# Fitting a nanobody to a YlbF family regulator

A lone methionine, flexible and oily, sat beside a glutamate in the largely helical site considered here. The target was a YlbF family regulator from a Spirochaetota bacterium, possibly just one domain of it.

Target sequence: MSDIEDIKQKAYELANSIAEHPVATRYFSLLQQMNEDEEALQLLSRLVEHGKKLNQKMESGEIDIENDPVSVELREALIEKPLVKEFVTAQNEYLGLIKEIMEILHHRLNP

Starting nanobody: QVQLVESGGGLVQAGDSLRLSCAASGRLSLFDAVAWFRQAPGKEREFVAAILWSDGSTYYADSVRGRFTISKDNAKNTVNLRMNSLKSEDTAIYYCAANYNELAIFLLKDPDNYYWGQGTQVTVSS

Predicted structure:
Amino acid sequence: MSDIEDIKQKAYELANSIAEHPVATRYFSLLQQMNEDEEALQLLSRLVEHGKKLNQKMESGEIDIENDPVSVELREALIEKPLVKEFVTAQNEYLGLIKEIMEILHHRLNP
Amino acid sequence: QVQLVESGGGLVQAGDSLRLSCAASGRLSLFDAVAWFRQAPGKEREFVAAILWSDGSTYYADSVRGRFTISKDNAKNTVNLRMNSLKSEDTAIYYCAANYNELAIFLLKDPDNYYWGQGTQVTVSS
Repeated sequence: MSDIEDIKQKAYELANSIAEHPVATRYFSLLQQMNEDEEALQLLSRLVEHGKKLNQKMESGEIDIENDPVSVELREALIEKPLVKEFVTAQNEYLGLIKEIMEILHHRLNP
Repeated sequence: QVQLVESGGGLVQAGDSLRLSCAASGRLSLFDAVAWFRQAPGKEREFVAAILWSDGSTYYADSVRGRFTISKDNAKNTVNLRMNSLKSEDTAIYYCAANYNELAIFLLKDPDNYYWGQGTQVTVSS
């Protein structure tokens, strides 16, 4: 096996370990449930869109995020549709795992 | 598992300033957002300030706007909270918190959405 093929095999083994980790299995399970729930997908889309608007308004100091009427509505909608909140939380944990692994690689290769 | 460590807390007089610092075992730039929360005795943990790493956008609770400043320092790998004009009601344990999802702003009070530091005590005497 060439040196490159051995590196690829180790990368595959790492990916398998990640895929079997509870953080990953929970994330992909919730992603599947999200993809099957149009109401959940619509709420997620509203959260993403409004989050982008909030970032722009908060930069200018124009908004109190705790009392923004749309933010209050969206937080209430999250309570009523817990699948979306569970998905966002699981996504945060999964992305955290991936980013920590990438940081290990970065530090090892560029000390 | 990334560890967040706060420093800079202490006992000060009303009207004084303090600077809190949050450092991480990994690069803070890997997070989408870094925030400060505080918890006074007998109260719920409350949002204080946040900064988005990518563009430096900042967010403040009304109770601290104009008095507190959150900032990032890429070179030192820290996020700082400068607290001016301190009041007795600012007395609390201050926590550094971070997440990997920019939607965290909608879940600001949910502990499960954050990686948390251990906290640093700030006590403001009248």

Nothing was tested at the bench: all structures and effects on binding were model predictions. Residues are numbered sequentially along each chain, without an antibody scheme. Each variant was compared with the reference, the best design up to that point. The first reference was the starting nanobody, which the model could not place on the target with confidence.

## 1. Leu52 to Arg

Changing Leu52 to Arg in CDR2 made the nanobody more likely to bind, by the model. A pose emerged with the arginine just brushing target Asn55 and Met58. A polar side chain may have suited this partly polar surface, though such light contact explained little. This variant became the reference.

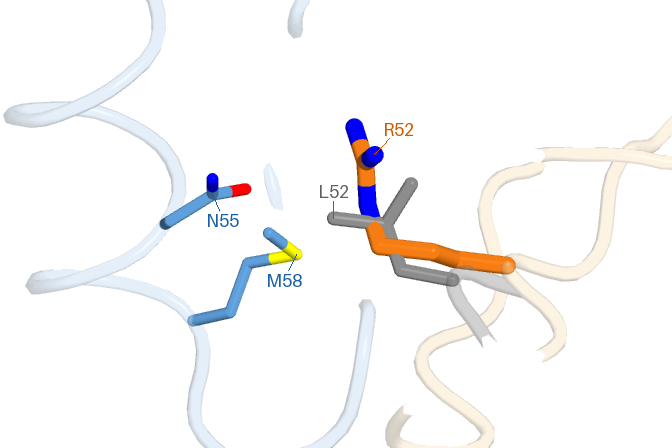
Leu52 to Arg, with the old side chain gray, the new one orange, and target Asn55 and Met58 blue. Dashes in these pictures mark polar contacts in a single prediction; some don't hold up in repeat predictions, and the text doesn't count them.

## 2. Asn101 to Tyr

Asn101 to Tyr, in CDR3, scored below the reference. The asparagine had hydrogen-bonded to target Gln91, Asn92 and the backbone of Val88. With tyrosine the pose became uncertain, suggesting that a bulky ring did not fit this polar network.

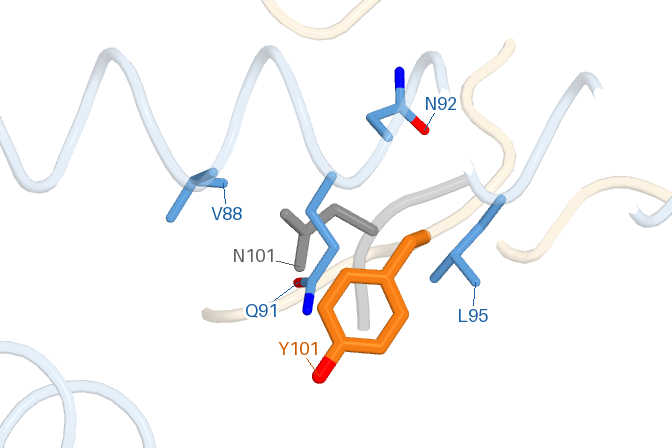
Asn101 to Tyr beside target Val88, Gln91, Asn92 and Leu95.

## 3. Leu30 to Ser and Asp110 to Ser

For Leu30 to Ser in CDR1 with Asp110 to Ser in CDR3, the predicted effect was negative. The leucine had rested against target Glu103 and hydrogen-bonded through its backbone to Lys99, while the aspartate had formed a salt bridge with target Lys85. No reliable pose remained, and either mutation could have been responsible.

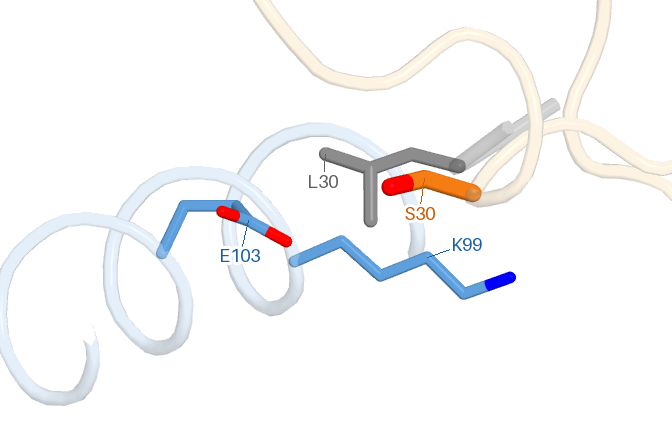
Leu30 to Ser near target Lys99 and Glu103.

## 4. Asn113 to Asp and Tyr115 to Lys

With Asn113 to Asp and Tyr115 to Lys in CDR3, the nanobody was expected to be a weaker binder. The asparagine had hydrogen-bonded to target Thr89, including its backbone, whereas the tyrosine had only grazed target Asn92 and Glu93. Placement became uncertain, perhaps because aspartate lacks the amide's hydrogen-bond donor, though neither mutation was tried alone.

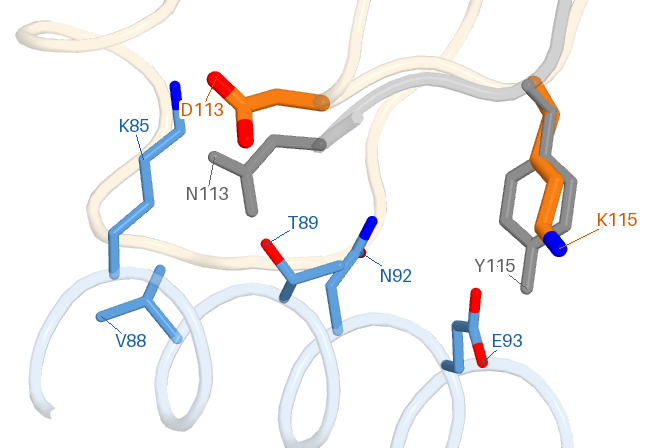
Asn113 to Asp and Tyr115 to Lys near target Thr89, Asn92 and Glu93.

## 5. Leu103 to Asn and Leu108 to Pro

Leu103 to Asn with Leu108 to Pro, both in CDR3, scored far below the reference. Leu103 had nestled against target Leu47, Val48 and Val88, while Leu108 had no stable partner. The pose was no longer defined, which could reflect a polar group on a hydrophobic patch, a loop distorted by proline, or both.

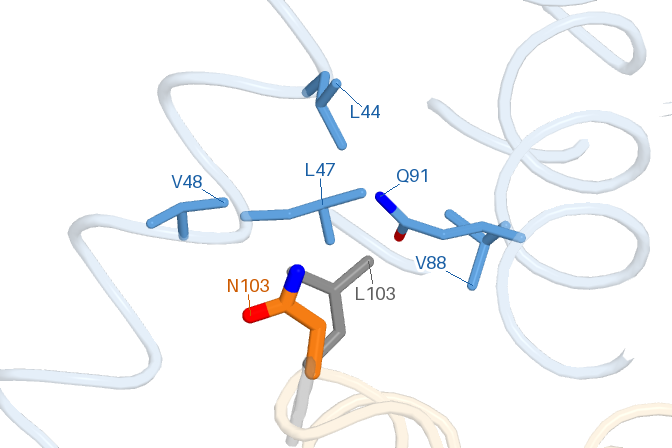
Leu103 to Asn facing target Leu44, Leu47, Val48 and Val88.

## 6. Tyr100 to Arg

The CDR3 variant Tyr100 to Arg was predicted to bind much more weakly. The tyrosine had lain across target Leu95, Gly96 and Lys99, with hydrogen bonds to Glu100 and, through its backbone, Asn92. Arginine gave no dependable pose, possibly because it removed the ring and put positive charge near that lysine.

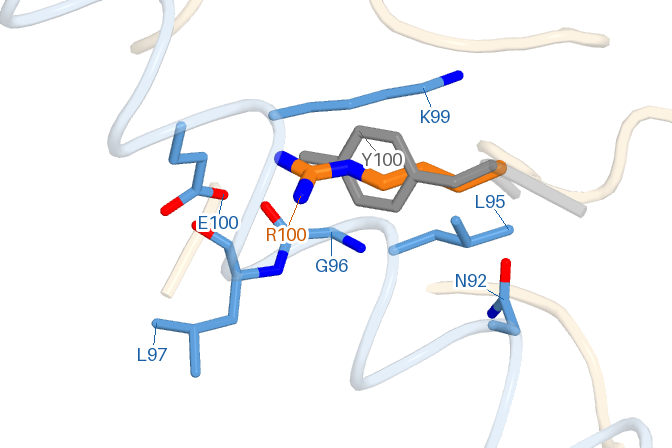
Tyr100 to Arg, laid onto the earlier pose, near target Leu95, Gly96, Lys99 and Glu100.

## 7. Leu103 to Ile

The predicted effect of Leu103 to Ile was roughly neutral, and the reference stayed. Isoleucine kept contact with target Val88 but gave up Leu47 and Val48, while other contacts came and went elsewhere. The patch seemed to tolerate another hydrophobic shape of equal size.

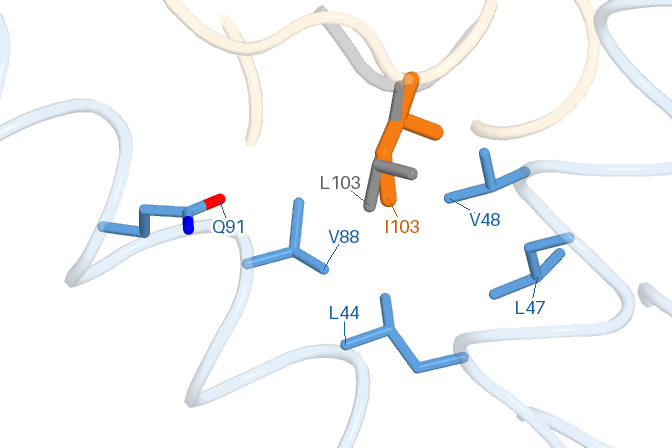
Leu103 to Ile beside target Leu47, Val48 and Val88.

## 8. Asn99 to Ser and Leu108 to Ile

Together, Asn99 to Ser and Leu108 to Ile in CDR3 scored above the reference, and both were kept. The asparagine had only skimmed target Asn92, whereas the shorter serine hydrogen-bonded to it. Neither side chain at binder position 108 made lasting target contact. The new bond was a plausible cause, but an effect of isoleucine on loop shape could not be excluded.

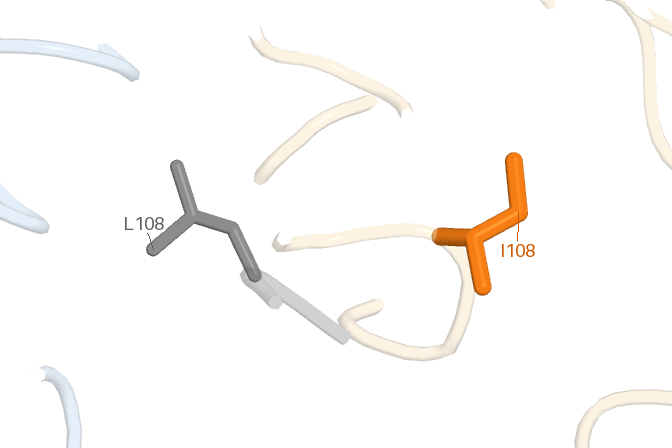
Leu108 to Ile, with the old binder laid onto the new pose and no target residue close enough to draw.

## 9. Phe106 to Val

Mutating Phe106 to Val in CDR3 gave a nanobody predicted to bind more tightly, which became the reference. The ring had touched target Leu47, His50, Gly51, Ser71 and Leu74. Valine instead met target Leu54, and its backbone hydrogen-bonded to Arg75. The smaller side chain may have let the loop settle more comfortably.

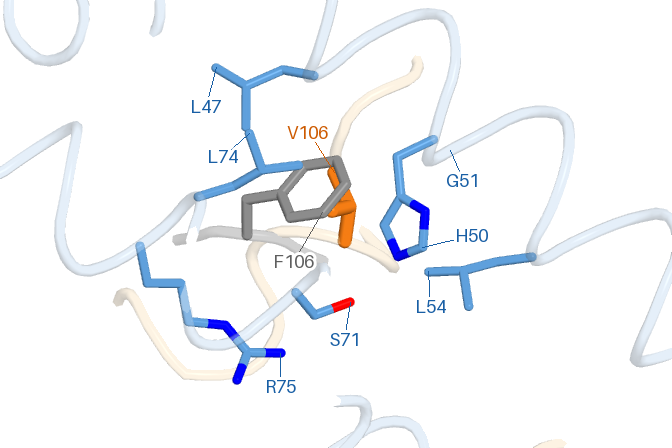
Phe106 to Val among target Leu47, His50, Gly51, Leu54 and Arg75.

## 10. Tyr59 to Gly

Tyr59 to Gly in CDR2 had a positive predicted effect and was carried forward. The tyrosine had hydrogen-bonded to target Asn55 and leaned on Met58 and Ile65, a pair that glycine scarcely reached. However, binder Ile105 now met target Leu54 and Met58, and binder Ser57 met target Glu59. Removing the ring apparently let other residues move in.

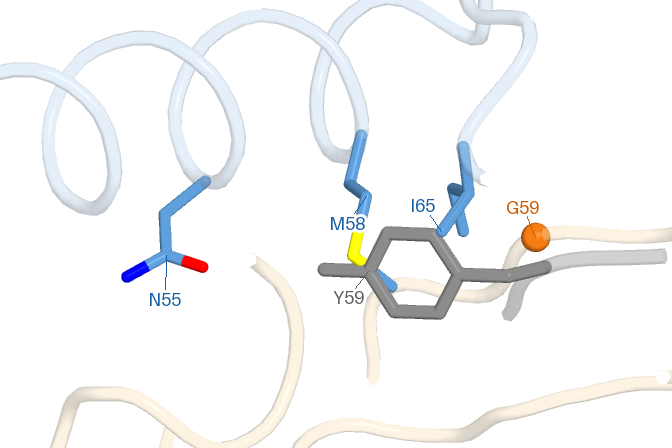
Tyr59 to Gly near target Asn55, Met58 and Ile65.

## 11. Gly59 to Glu

Gly59 to Glu left the nanobody far less likely to bind, by the model. Glutamate gained a hydrogen bond to the backbone of target Ile65 but lay close to the acidic Asp64. Binder framework residue Phe47 also lost contact with target Ile65 and Glu66. Repulsion and crowding probably outweighed the added bond.

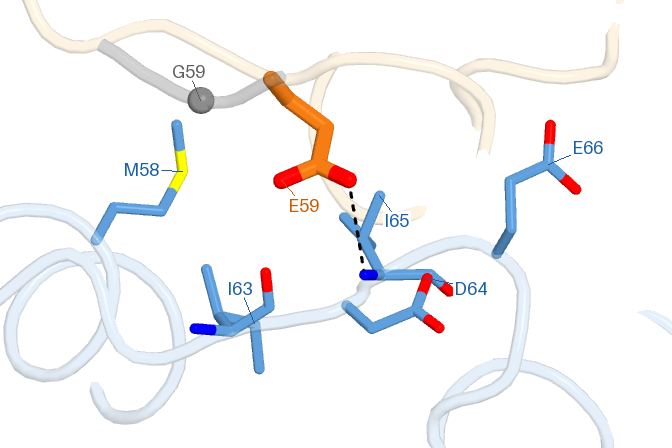
Gly59 to Glu beside target Asp64, Ile65 and Glu66.

## 12. Asn101 to Gln

The Asn101 to Gln variant was expected to be a weaker binder. Glutamine retained the hydrogen bond to the backbone of target Val88, but its own backbone no longer bonded to target Asn92. Even a slightly longer amide seemed to disturb the spacing here.

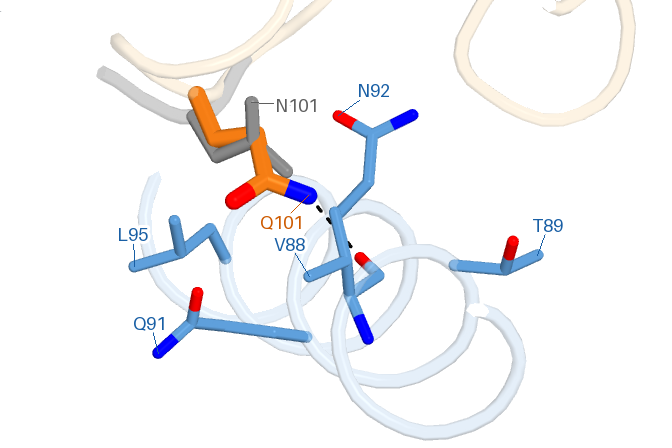
Asn101 to Gln near target Val88, Gln91 and Asn92.

## 13. Gly59 to Val and Leu107 to Gly

Combining Gly59 to Val in CDR2 with Leu107 to Gly in CDR3 had a strongly negative predicted effect. Valine pressed against target Met58 and Ile65, while glycine lost the leucine's light contacts with target Leu47, Leu78 and Val88. Binder Ile105 also parted from target Leu54. Renewed crowding or a floppier CDR3 could have been the cause.

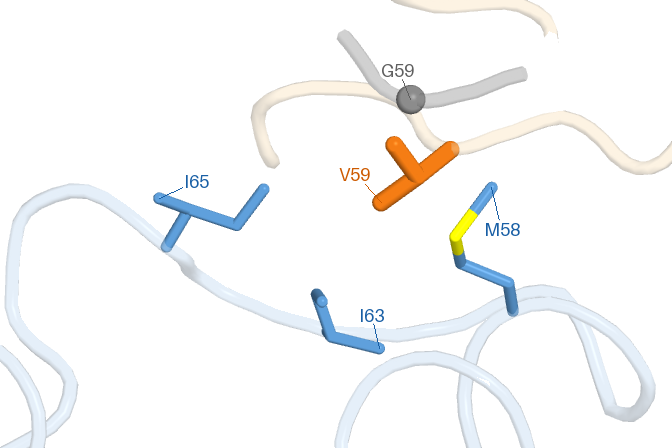
Gly59 to Val beside target Met58, Ile63 and Ile65.

## 14. Leu107 to Ser

On its own, Leu107 to Ser scored far below the reference. The leucine had lightly touched target Leu47, Arg75, Leu78 and Val88. Serine held none of these, and binder Val106 lost its backbone bond to target Arg75. The leucine mattered more than its contacts suggested, perhaps by supporting the loop's shape.

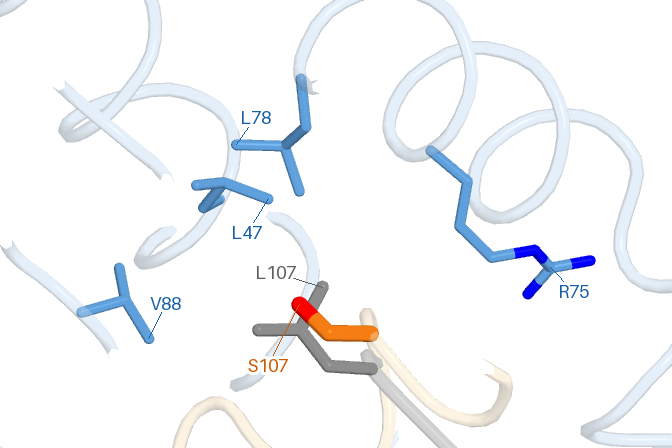
Leu107 to Ser near target Leu47, Arg75, Leu78 and Val88.

## 15. Asp55 to Tyr and Tyr100 to Ile

With Asp55 to Tyr in CDR2 and Tyr100 to Ile in CDR3, much weaker binding was predicted. The first mutation removed a negative charge near target Glu59 and left a ring grazing target Asn55. The second kept the backbone bond to target Asn92 but traded contacts with Gly96 and Lys99 for Thr89. Losing Tyr100 was the likelier cause, given variant 6, but was not isolated here.

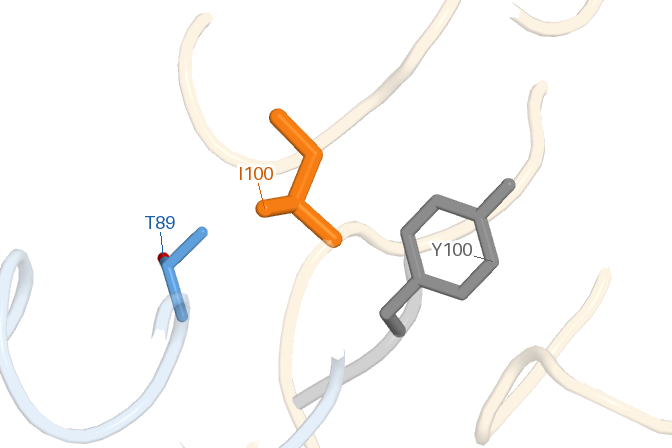
Tyr100 to Ile near target Thr89, with the old binder laid onto the new pose.

## 16. Leu103 to Asp and Val106 to Thr

Leu103 to Asp plus Val106 to Thr was expected to make a far weaker binder. Aspartate only skirted the hydrophobic patch that leucine had occupied. Threonine hydrogen-bonded to the backbones of target Leu47 and Gly51 but lost valine's contacts with Leu54 and Arg75. A charge among oily side chains was probably costly, although threonine may have contributed.

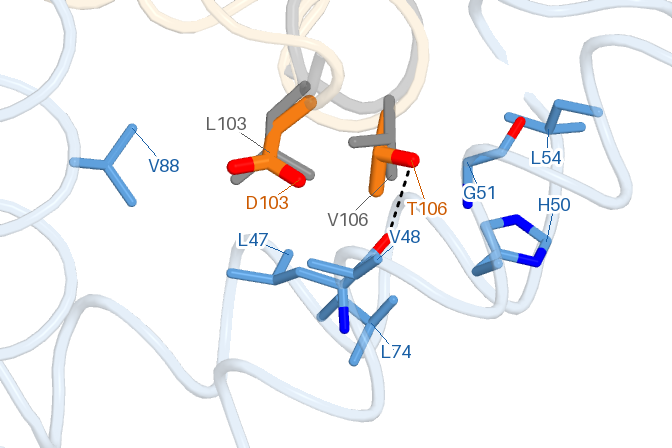
Leu103 to Asp and Val106 to Thr near target Leu47, Val48, Gly51, Leu54 and Val88.

## 17. Leu103 to Phe

Leu103 to Phe was predicted to tighten binding, and the variant became the reference. The ring kept leucine's contacts with target Leu47, Val48 and Val88 and also reached Leu44, probably filling the patch more completely. Nearby, binder Val106 settled against target Leu47, and binder Leu107 against target Leu78.

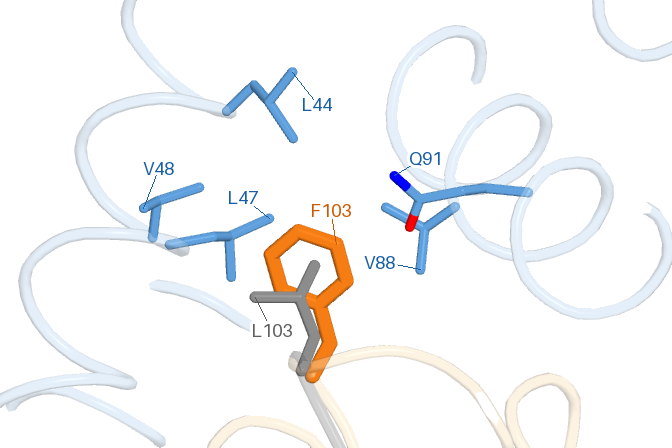
Leu103 to Phe facing target Leu44, Leu47, Val48 and Val88.

## 18. Asp112 to Tyr

Asp112 to Tyr, in CDR3, scored below the reference. Tyrosine still touched target Lys85 but could not reproduce aspartate's salt bridge, and binder Asn101 lost its bond to the backbone of target Val88. Charge pairing appeared to be worth more here than bulk.

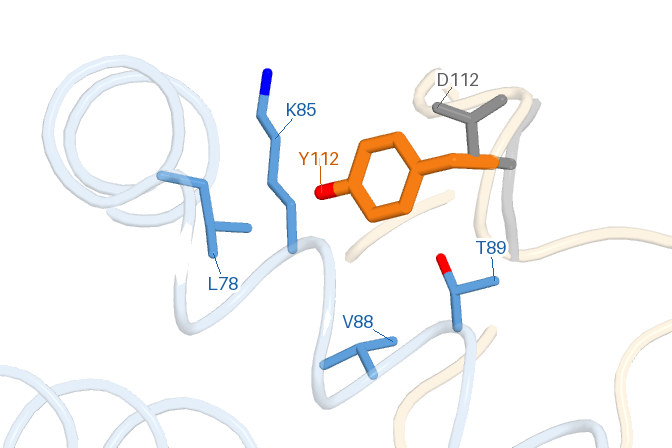
Asp112 to Tyr near target Leu78, Lys85, Val88 and Thr89.

## The final design and what the predictions favored

The best design was variant 17, which carried Leu52 to Arg, Tyr59 to Gly, Asn99 to Ser, Leu103 to Phe, Phe106 to Val and Leu108 to Ile. It scored far above the starting nanobody and had a confidently predicted interface.

Final sequence: QVQLVESGGGLVQAGDSLRLSCAASGRLSLFDAVAWFRQAPGKEREFVAAIRWSDGSTGYADSVRGRFTISKDNAKNTVNLRMNSLKSEDTAIYYCAASYNEFAIVLIKDPDNYYWGQGTQVTVSS

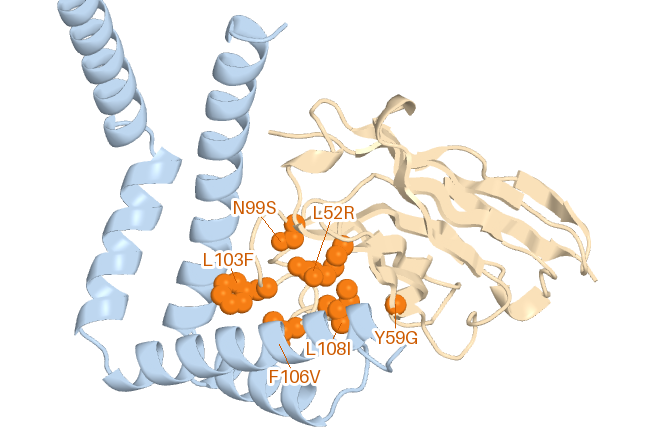
The final complex, with the target pale blue, the binder pale orange and side chains that differ from the start as orange spheres.

CDR3 carried most of the modelled interface. The predictions favored a large hydrophobic side chain at binder position 103, against target Leu44, Leu47, Val48 and Val88, supported by binder Ile105, a compact Val106 and Leu107. Around target Asn92, they favored a binder with Ser99, the ring of Tyr100 and the short amide of Asn101.

At the edges, the favored design paired binder Asp110 and Asp112 with target Lys85, and binder Arg52 with target Glu59. Glycine at binder position 59 left room beside target Met58.

The predictions argued against an acid near target Asp64, a larger residue at binder position 101, and giving up binder Tyr100, Leu107 or Asp112. Polar residues at binder position 103 also looked unfavorable, though they were tried only alongside other mutations.